Side-chain choices in a minibinder for a bacterial DUF1919 domain-containing protein

Target, a bacterial DUF1919 domain-containing protein (possibly a single domain of it): MLGKVKVILQERINRKNRSKLTNLSPSLVCSNCTGGFLYHWLGLRFYSPFINLYMTNEDFLTALENWDLFIHSEIKEVKNSGFDYPVGEGLLGVKIHFVHYKAFADSLAKWKERCERLNADNMAVMLTNWGVMSLC

Starting minibinder, 80 residues: MTKLQKELAEEFQKLIDKFAEIINSGEKPRIGAIDLSKLKKVSSQVYEEEKITEEELFELWSEVLIMLDLEKDYNEKFNN

Folding the sequences together gives this model.
Amino acid sequence: MLGKVKVILQERINRKNRSKLTNLSPSLVCSNCTGGFLYHWLGLRFYSPFINLYMTNEDFLTALENWDLFIHSEIKEVKNSGFDYPVGEGLLGVKIHFVHYKAFADSLAKWKERCERLNADNMAVMLTNWGVMSLC
Amino acid sequence: MTKLQKELAEEFQKLIDKFAEIINSGEKPRIGAIDLSKLKKVSSQVYEEEKITEEELFELWSEVLIMLDLEKDYNEKFNN
Repeated sequence: MLGKVKVILQERINRKNRSKLTNLSPSLVCSNCTGGFLYHWLGLRFYSPFINLYMTNEDFLTALENWDLFIHSEIKEVKNSGFDYPVGEGLLGVKIHFVHYKAFADSLAKWKERCERLNADNMAVMLTNWGVMSLC
Repeated sequence: MTKLQKELAEEFQKLIDKFAEIINSGEKPRIGAIDLSKLKKVSSQVYEEEKITEEELFELWSEVLIMLDLEKDYNEKFNN
């Protein structure tokens, strides 16, 4: 009962906030979980692989500077990373921290799936100071 | 809803509104910066004062937005 009421109220908010947008299919590119939060609270489809992950500012900028090569490059698992979550390595040694996954295979599958949905003509690059907090 | 929770909801709504500004700009690619310093501070205060887990804090963000929305709707209908 409370779960169903909460879903209804959440959708009402999502509709109100979506009505503020001229565009419902943006590909959000953000180095932390802010993008995923925004997709969730707007009730938008995930048109981006940058969901539930974290990158350092340096690695994020490197990825942006080499975007076409980076986004099409293979992501390999970093073994023994020292973190409780899988870490991937892409072009030029860029690290992707898949902070909400338990297995690299699962994170890689989602990364690939979401890369296929990326709207290159409708990207929104967002720089935030949310950081590496575990809430990500 | 506590005063601190209301402040959290208002900061969260500001994030959503700023995002909408970035999307609506018409530039391609769209590039924006969002300063989350106050949201982080208020979130930390809620975490410390209410003694909730980090996962519970994330859930609270959704709940406080719901409560703020309902308060606005009530005020618009009955306090015009």

The site combines helical surface around target Ile13, Leu21, Phe37 and Trp41 with a strand at Met123 to Leu127 and a loop bearing Trp130. The binder lays its first and third helices against the helical surface, pairs a strand with the target's strand, and reaches the loop with its second helix. All structures and outcomes here are computed, and none has been checked by experiment. Each mutant is compared with the parent sequence, meaning the best design so far.

What does S62D do in the binder's third helix?

Prediction: The mutation is neutral and is not kept. Ser62 hydrogen-bonds to target Gln10, whereas Asp62 bonds to target His40 and Trp41. Binder Glu63 also loses its salt bridge to target Lys6, so gains and losses may cancel.

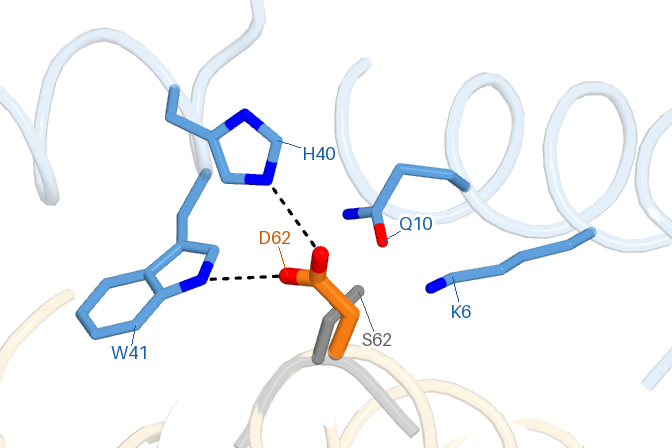
S62D, with the old side chain in gray, the new one in orange, and target Lys6, Gln10, His40 and Trp41 in blue. In every panel, a dashed line is a polar contact in that particular model; the discussion ignores those that don't recur across predictions.

How does L57F/I66N, in the same helix, compare?

Prediction: Predicted binding is about the same, and the parent sequence stays. Leu57 grazes target Leu135, while Phe57 finds no steady partner. Asn66 keeps the contacts of Ile66 with target Leu9 and Ile13 and adds a hydrogen bond to the Leu9 backbone, perhaps offsetting its lower hydrophobicity.

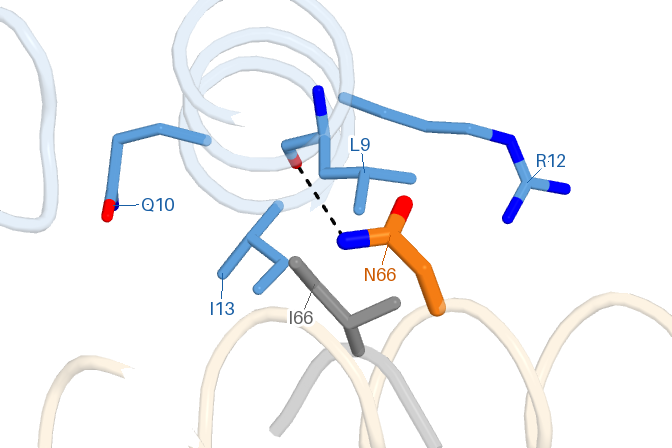
I66N near target Leu9, Gln10, Arg12 and Ile13, with the old binder overlaid on the new pose.

What follows from the charge reversal E48K in the second helix?

Prediction: No change in affinity is expected, and Glu48 stays. Neither side chain makes lasting contact with the target, which probably explains the indifference to charge.

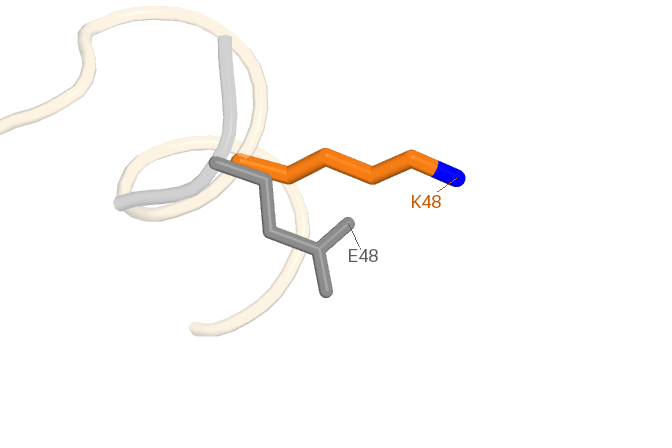
E48K, with no target residue near enough to draw.

How does I16E/L65W, spanning the first and third helices, fare?

Prediction: The pair is predicted to be neutral and is set aside. Ile16 lies against target Asn17, whereas Glu16 meets Lys20 and Trp41. Trp65 loses the contact of Leu65 with target Trp41. The binder shifts, and its Leu15 reaches Trp41, which may compensate.

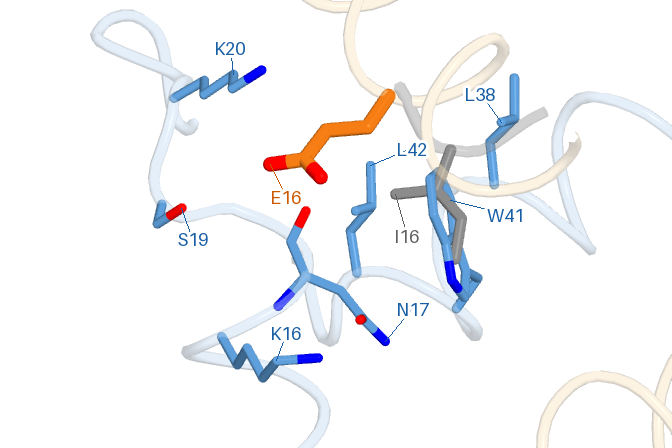
I16E among target Asn17, Lys20, Leu38, Trp41 and Leu42.

What is the effect of R30K in the binder's strand?

Prediction: Modelled binding is essentially unchanged, so Arg30 remains. Both residues hydrogen-bond to target Asn122, touch Ala124 and pair with the backbone of Met123 and Val125. Much of this is main-chain bonding, which either can supply.

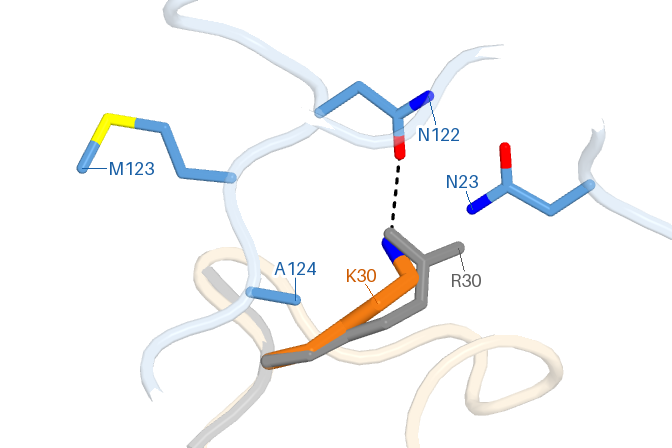
R30K beside target Asn23, Asn122, Met123 and Ala124.

What does L65I do in the third helix?

Prediction: It is neutral and is not carried forward. Ile65 preserves the contact of Leu65 with target Trp41 and also reaches Ile13. Either aliphatic side chain appears adequate.

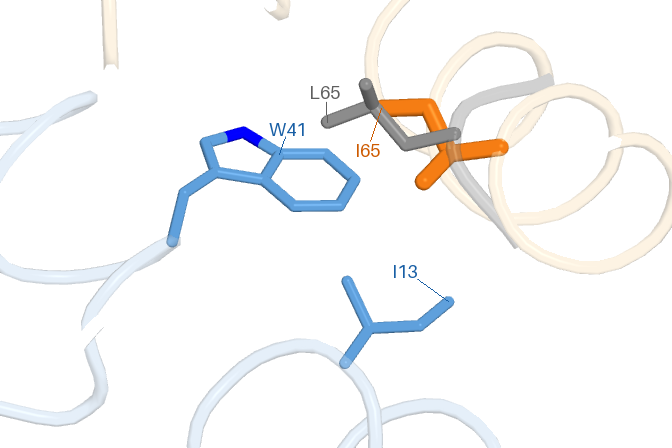
L65I with target Ile13 and Trp41.

How does I31F in the strand affect the design?

Prediction: Expected affinity stays level, and Ile31 is retained. Phe31 rests against target Val125, which isoleucine only brushes, but the closer contact brings no evident benefit.

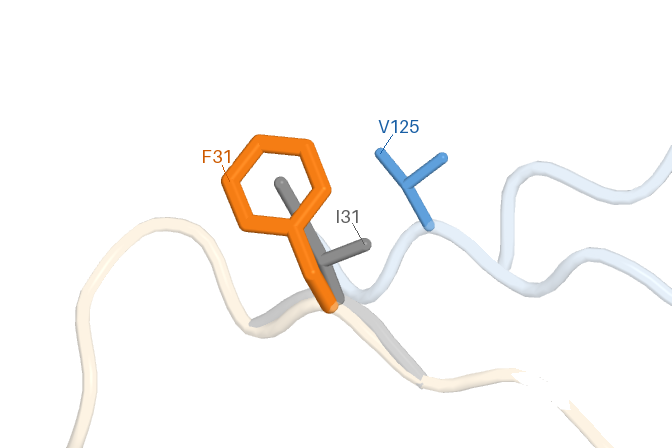
I31F next to target Val125.

What happens with A20E/D73W, in the first and third helices?

Prediction: Predicted binding is weaker, and the mutant is dropped. Ala20 scarcely reaches target Lys20 and Leu21, while Glu20 presses against both and Leu42, placing a charge beside hydrophobic side chains. Trp73 forfeits the salt bridge from Asp73 to target Arg12. Either mutation could be responsible.

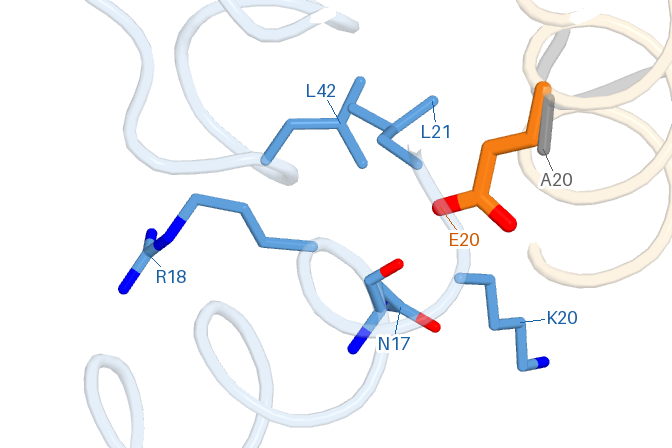
A20E among target Asn17, Arg18, Lys20, Leu21 and Leu42.

What happens with A20I/R30K?

Prediction: This mutant is expected to be a stronger binder and becomes the parent sequence. Ile20 contacts target Asn17, Lys20, Leu21 and Leu42, where alanine offered little, and Lys30 reproduces the contacts of Arg30. Since R30K alone is neutral in the same background, A20I is the likely source of the gain, plausibly by covering the target's leucines with a nonpolar side chain.

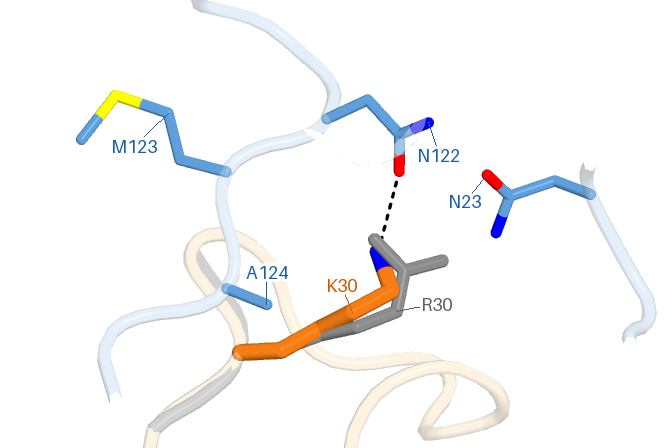
R30K with target Asn23, Asn122, Met123 and Ala124.

What does S62D do in this new background?

Prediction: It is predicted to be neutral, and Ser62 stays. The hydrogen bond from serine to target Gln10 gives way to one from aspartate to His40, apparently an even exchange.

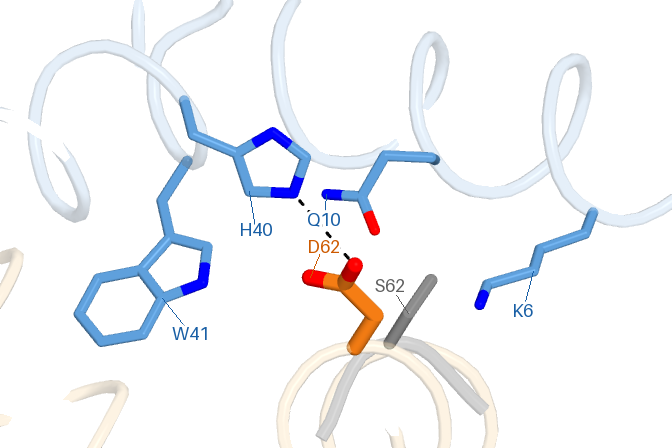
S62D near target Lys6, Gln10, His40 and Trp41.

How does I23R/N24E, at the end of the first helix, compare?

Prediction: The pair is expected to reduce affinity and is discarded. Ile23 sits in a hydrophobic patch of target Leu21, Pro26, Leu28 and Met126. Arg23 leaves it to hydrogen-bond with target Asn122 and the Met123 backbone. Glu24 still bonds to target Thr22 but lacks the bond from Asn24 to the Lys20 backbone. Vacating the patch is a plausible cost, though the two effects cannot be separated.

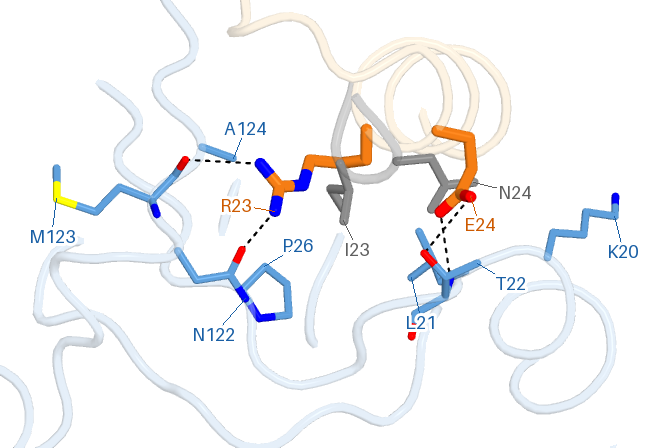
I23R/N24E with target Lys20, Leu21, Thr22, Pro26, Asn122 and Met123.

What is the effect of F19G/D73E, in the first and third helices?

Prediction: Predicted binding is stronger, and both mutations enter the parent sequence. Gly19 gives up nearly all the contact of Phe19 with target Thr34, Leu38 and Met126. Glu73 bridges to target Arg12 alone, where Asp73 also reached Lys16. These losses do not explain the gain. Binder Phe12, Leu15 and Ile16 now meet target Phe37, so removing the ring may let the helix settle differently, but neither mutation is tested alone.

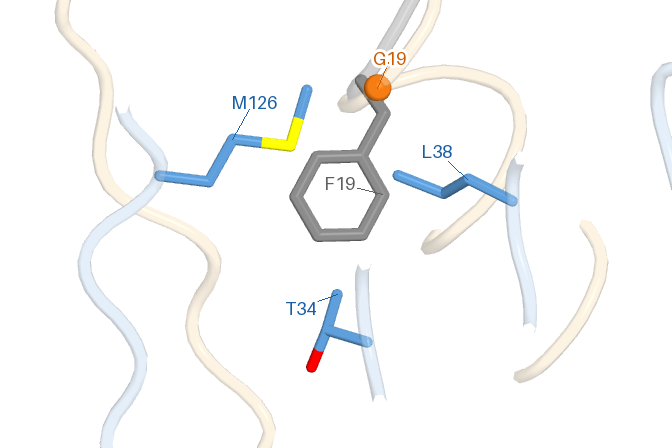
F19G facing target Thr34, Leu38 and Met126.

With Gly19 and Glu73 in the binder, what does S62D do?

Prediction: It is expected to enhance affinity and is kept. In this parent sequence, Ser62 touches target Trp41 and no longer bonds to Gln10. Asp62 forms a salt bridge with target Lys6. With no serine hydrogen bond to surrender, a previously neutral mutation may now yield a net gain.

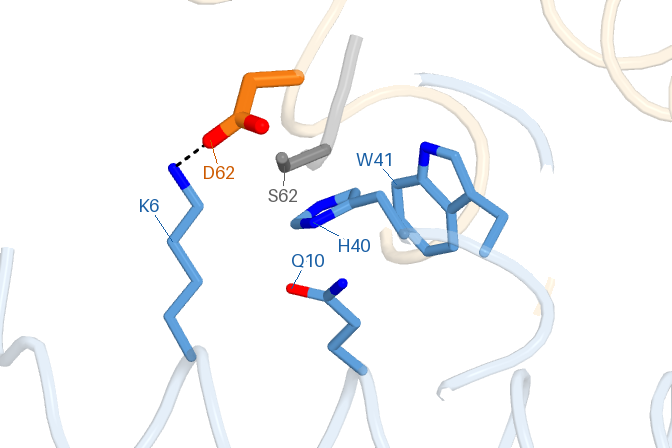
S62D alongside target Lys6, Gln10, His40 and Trp41.

How does F12L/K30R, in the first helix and the strand, fare?

Prediction: The pair is predicted to be beneficial and is carried forward. Phe12 contacts target Phe37, whereas Leu12 contacts Trp41, and binder Leu15 makes the same switch. Arg30 keeps the contacts of Lys30 except the backbone bond to target Met123. Binder Lys28 gains a bond to the target Asp121 backbone, while binder Asp62 loses its salt bridge. The earlier neutrality of R30K points toward F12L, although that comparison had a different background.

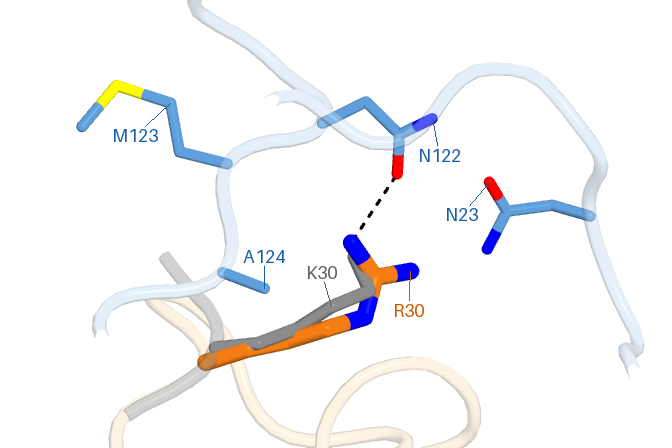
K30R beside target Asn23, Asn122, Met123 and Ala124.

What follows from I22L/I34V, in the first helix and the loop after the strand?

Prediction: Computed binding is much the same, and neither mutation is kept. Both positions still touch target Met126, and Leu22 adds Ala124. Val34 retains the backbone pairing with target Leu127, so these conservative swaps seem to preserve what matters.

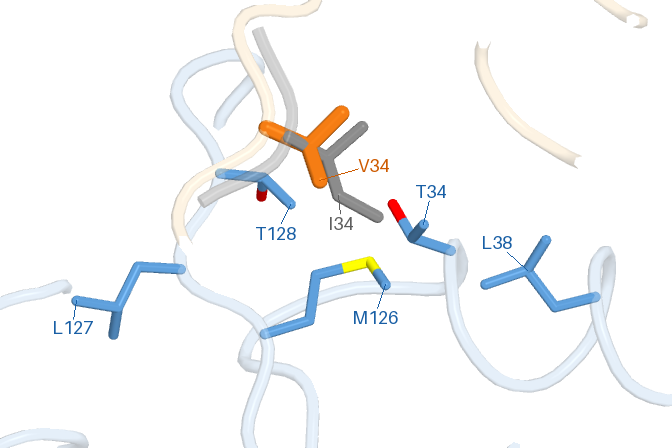
I34V among target Thr34, Leu38, Met126, Leu127 and Thr128.

What does D62V do?

Prediction: Predicted binding is far weaker, so Asp62 stays. The aspartate now hydrogen-bonds to target His40 and Trp41. Valine touches target Lys6 and Trp41, but its side chain cannot form such bonds. Binder Leu12 and Leu15 also slip from target Trp41 to Phe37, suggesting that the polar contact helps position the wider interface.

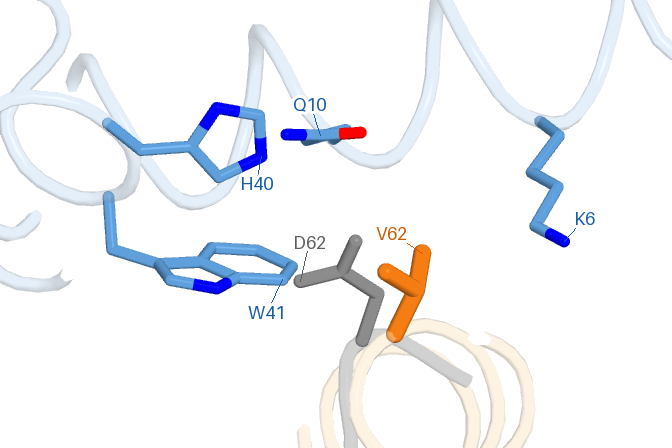
D62V near target Lys6, Gln10, His40 and Trp41.

How does L12A/I66Y compare?

Prediction: The mutant is expected to be a much weaker binder and is dropped. Ala12 hardly reaches target Trp41, which Leu12 lies against. Tyr66 keeps the contacts of Ile66 with target Leu9 and Ile13 but loses Met1. Nearby, binder Glu63 and Leu70 part from target Lys6 and Leu9, respectively. Too little bulk at position 12, too much at 66, or both could account for this.

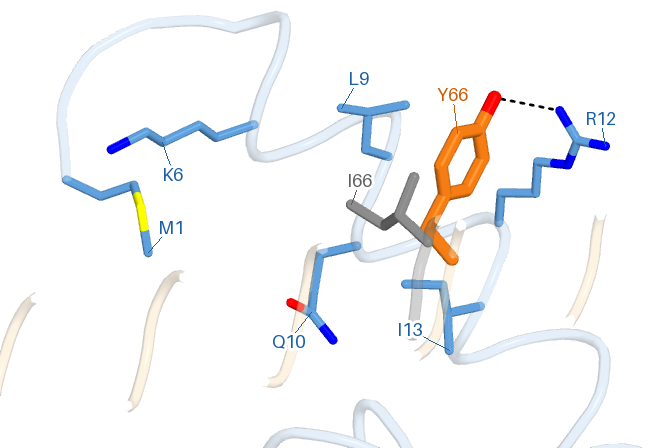
I66Y among target Met1, Lys6, Leu9 and Ile13.

What is the effect of L15F/S43A, in the first and second helices?

Prediction: The pair is predicted to be strongly deleterious and is not kept. Phe15 adds target Thr34 and Phe37 to the Leu38 and Trp41 contacts of leucine, but binder Ile23 and Ile34 both lose target Met126. The ring may wedge the surfaces apart. Ala43 loses the faint contacts of serine with target Trp130 and Leu135, and may also contribute.

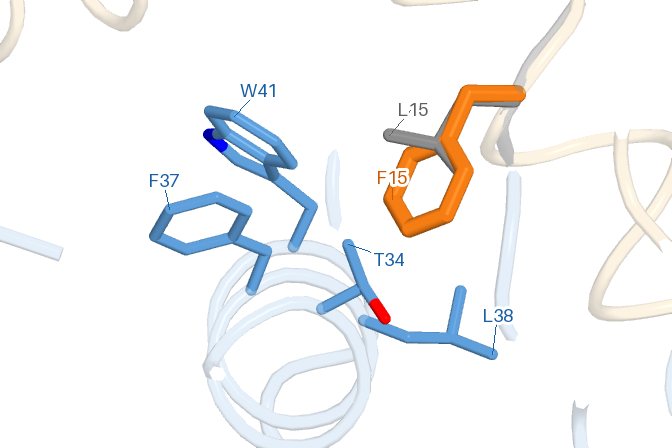
L15F facing target Thr34, Phe37, Leu38 and Trp41.

What does G19A do in the first helix?

Prediction: Expected affinity is about equal, and Gly19 remains. The added methyl group meets target Leu38 and Met126, which glycine only skims, so there appears to be room for a small side chain.

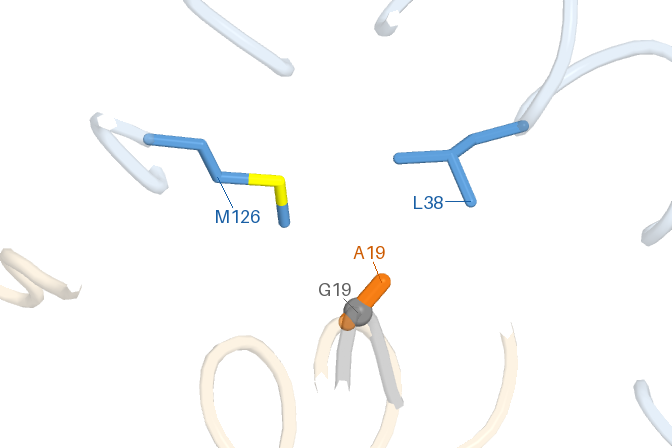
G19A with target Leu38 and Met126.

The best design overall is the mutant produced by F12L/K30R. It differs from the start by F12L/F19G/A20I/S62D/D73E, its predicted binding is far stronger, and its interface is modelled with confidence.

Its sequence: MTKLQKELAEELQKLIDKGIEIINSGEKPRIGAIDLSKLKKVSSQVYEEEKITEEELFELWDEVLIMLDLEKEYNEKFNN

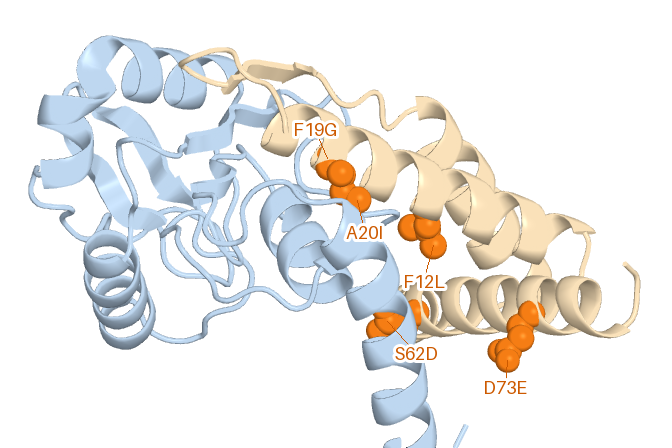
The final complex, with the target in pale blue, the binder in pale orange, and side chains that differ from the start as orange spheres.

The predictions favor a hydrophobic face of carefully limited bulk. Binder Leu12, Leu15, Ile16, Trp61 and Leu65 surround target Trp41, binder Ile20 and Ile23 cover the patch around target Leu21, and binder Ile66 meets target Leu9 and Ile13. Glycine or alanine suits binder position 19. Binder residues 30, 32 and 34 pair with the target strand through their backbones, and conservative changes at 30 and 34 are tolerated. Binder Leu36, Leu39 and Lys40 lie against target Trp130, though no mutant tests them.

Among polar contacts, the predictions favor aspartate at binder position 62, near target His40, Trp41 and Lys6, although its benefit depends on the background. The best design also keeps acidic residues at 17, 63, 69 and 73 opposite the target's lysines and Arg12. The clearest thing to avoid is valine at 62. On the less certain evidence of paired mutations, the predictions also disfavor charged residues at binder positions 20 and 23, alanine at 12, and aromatic side chains at 15, 66 and 73.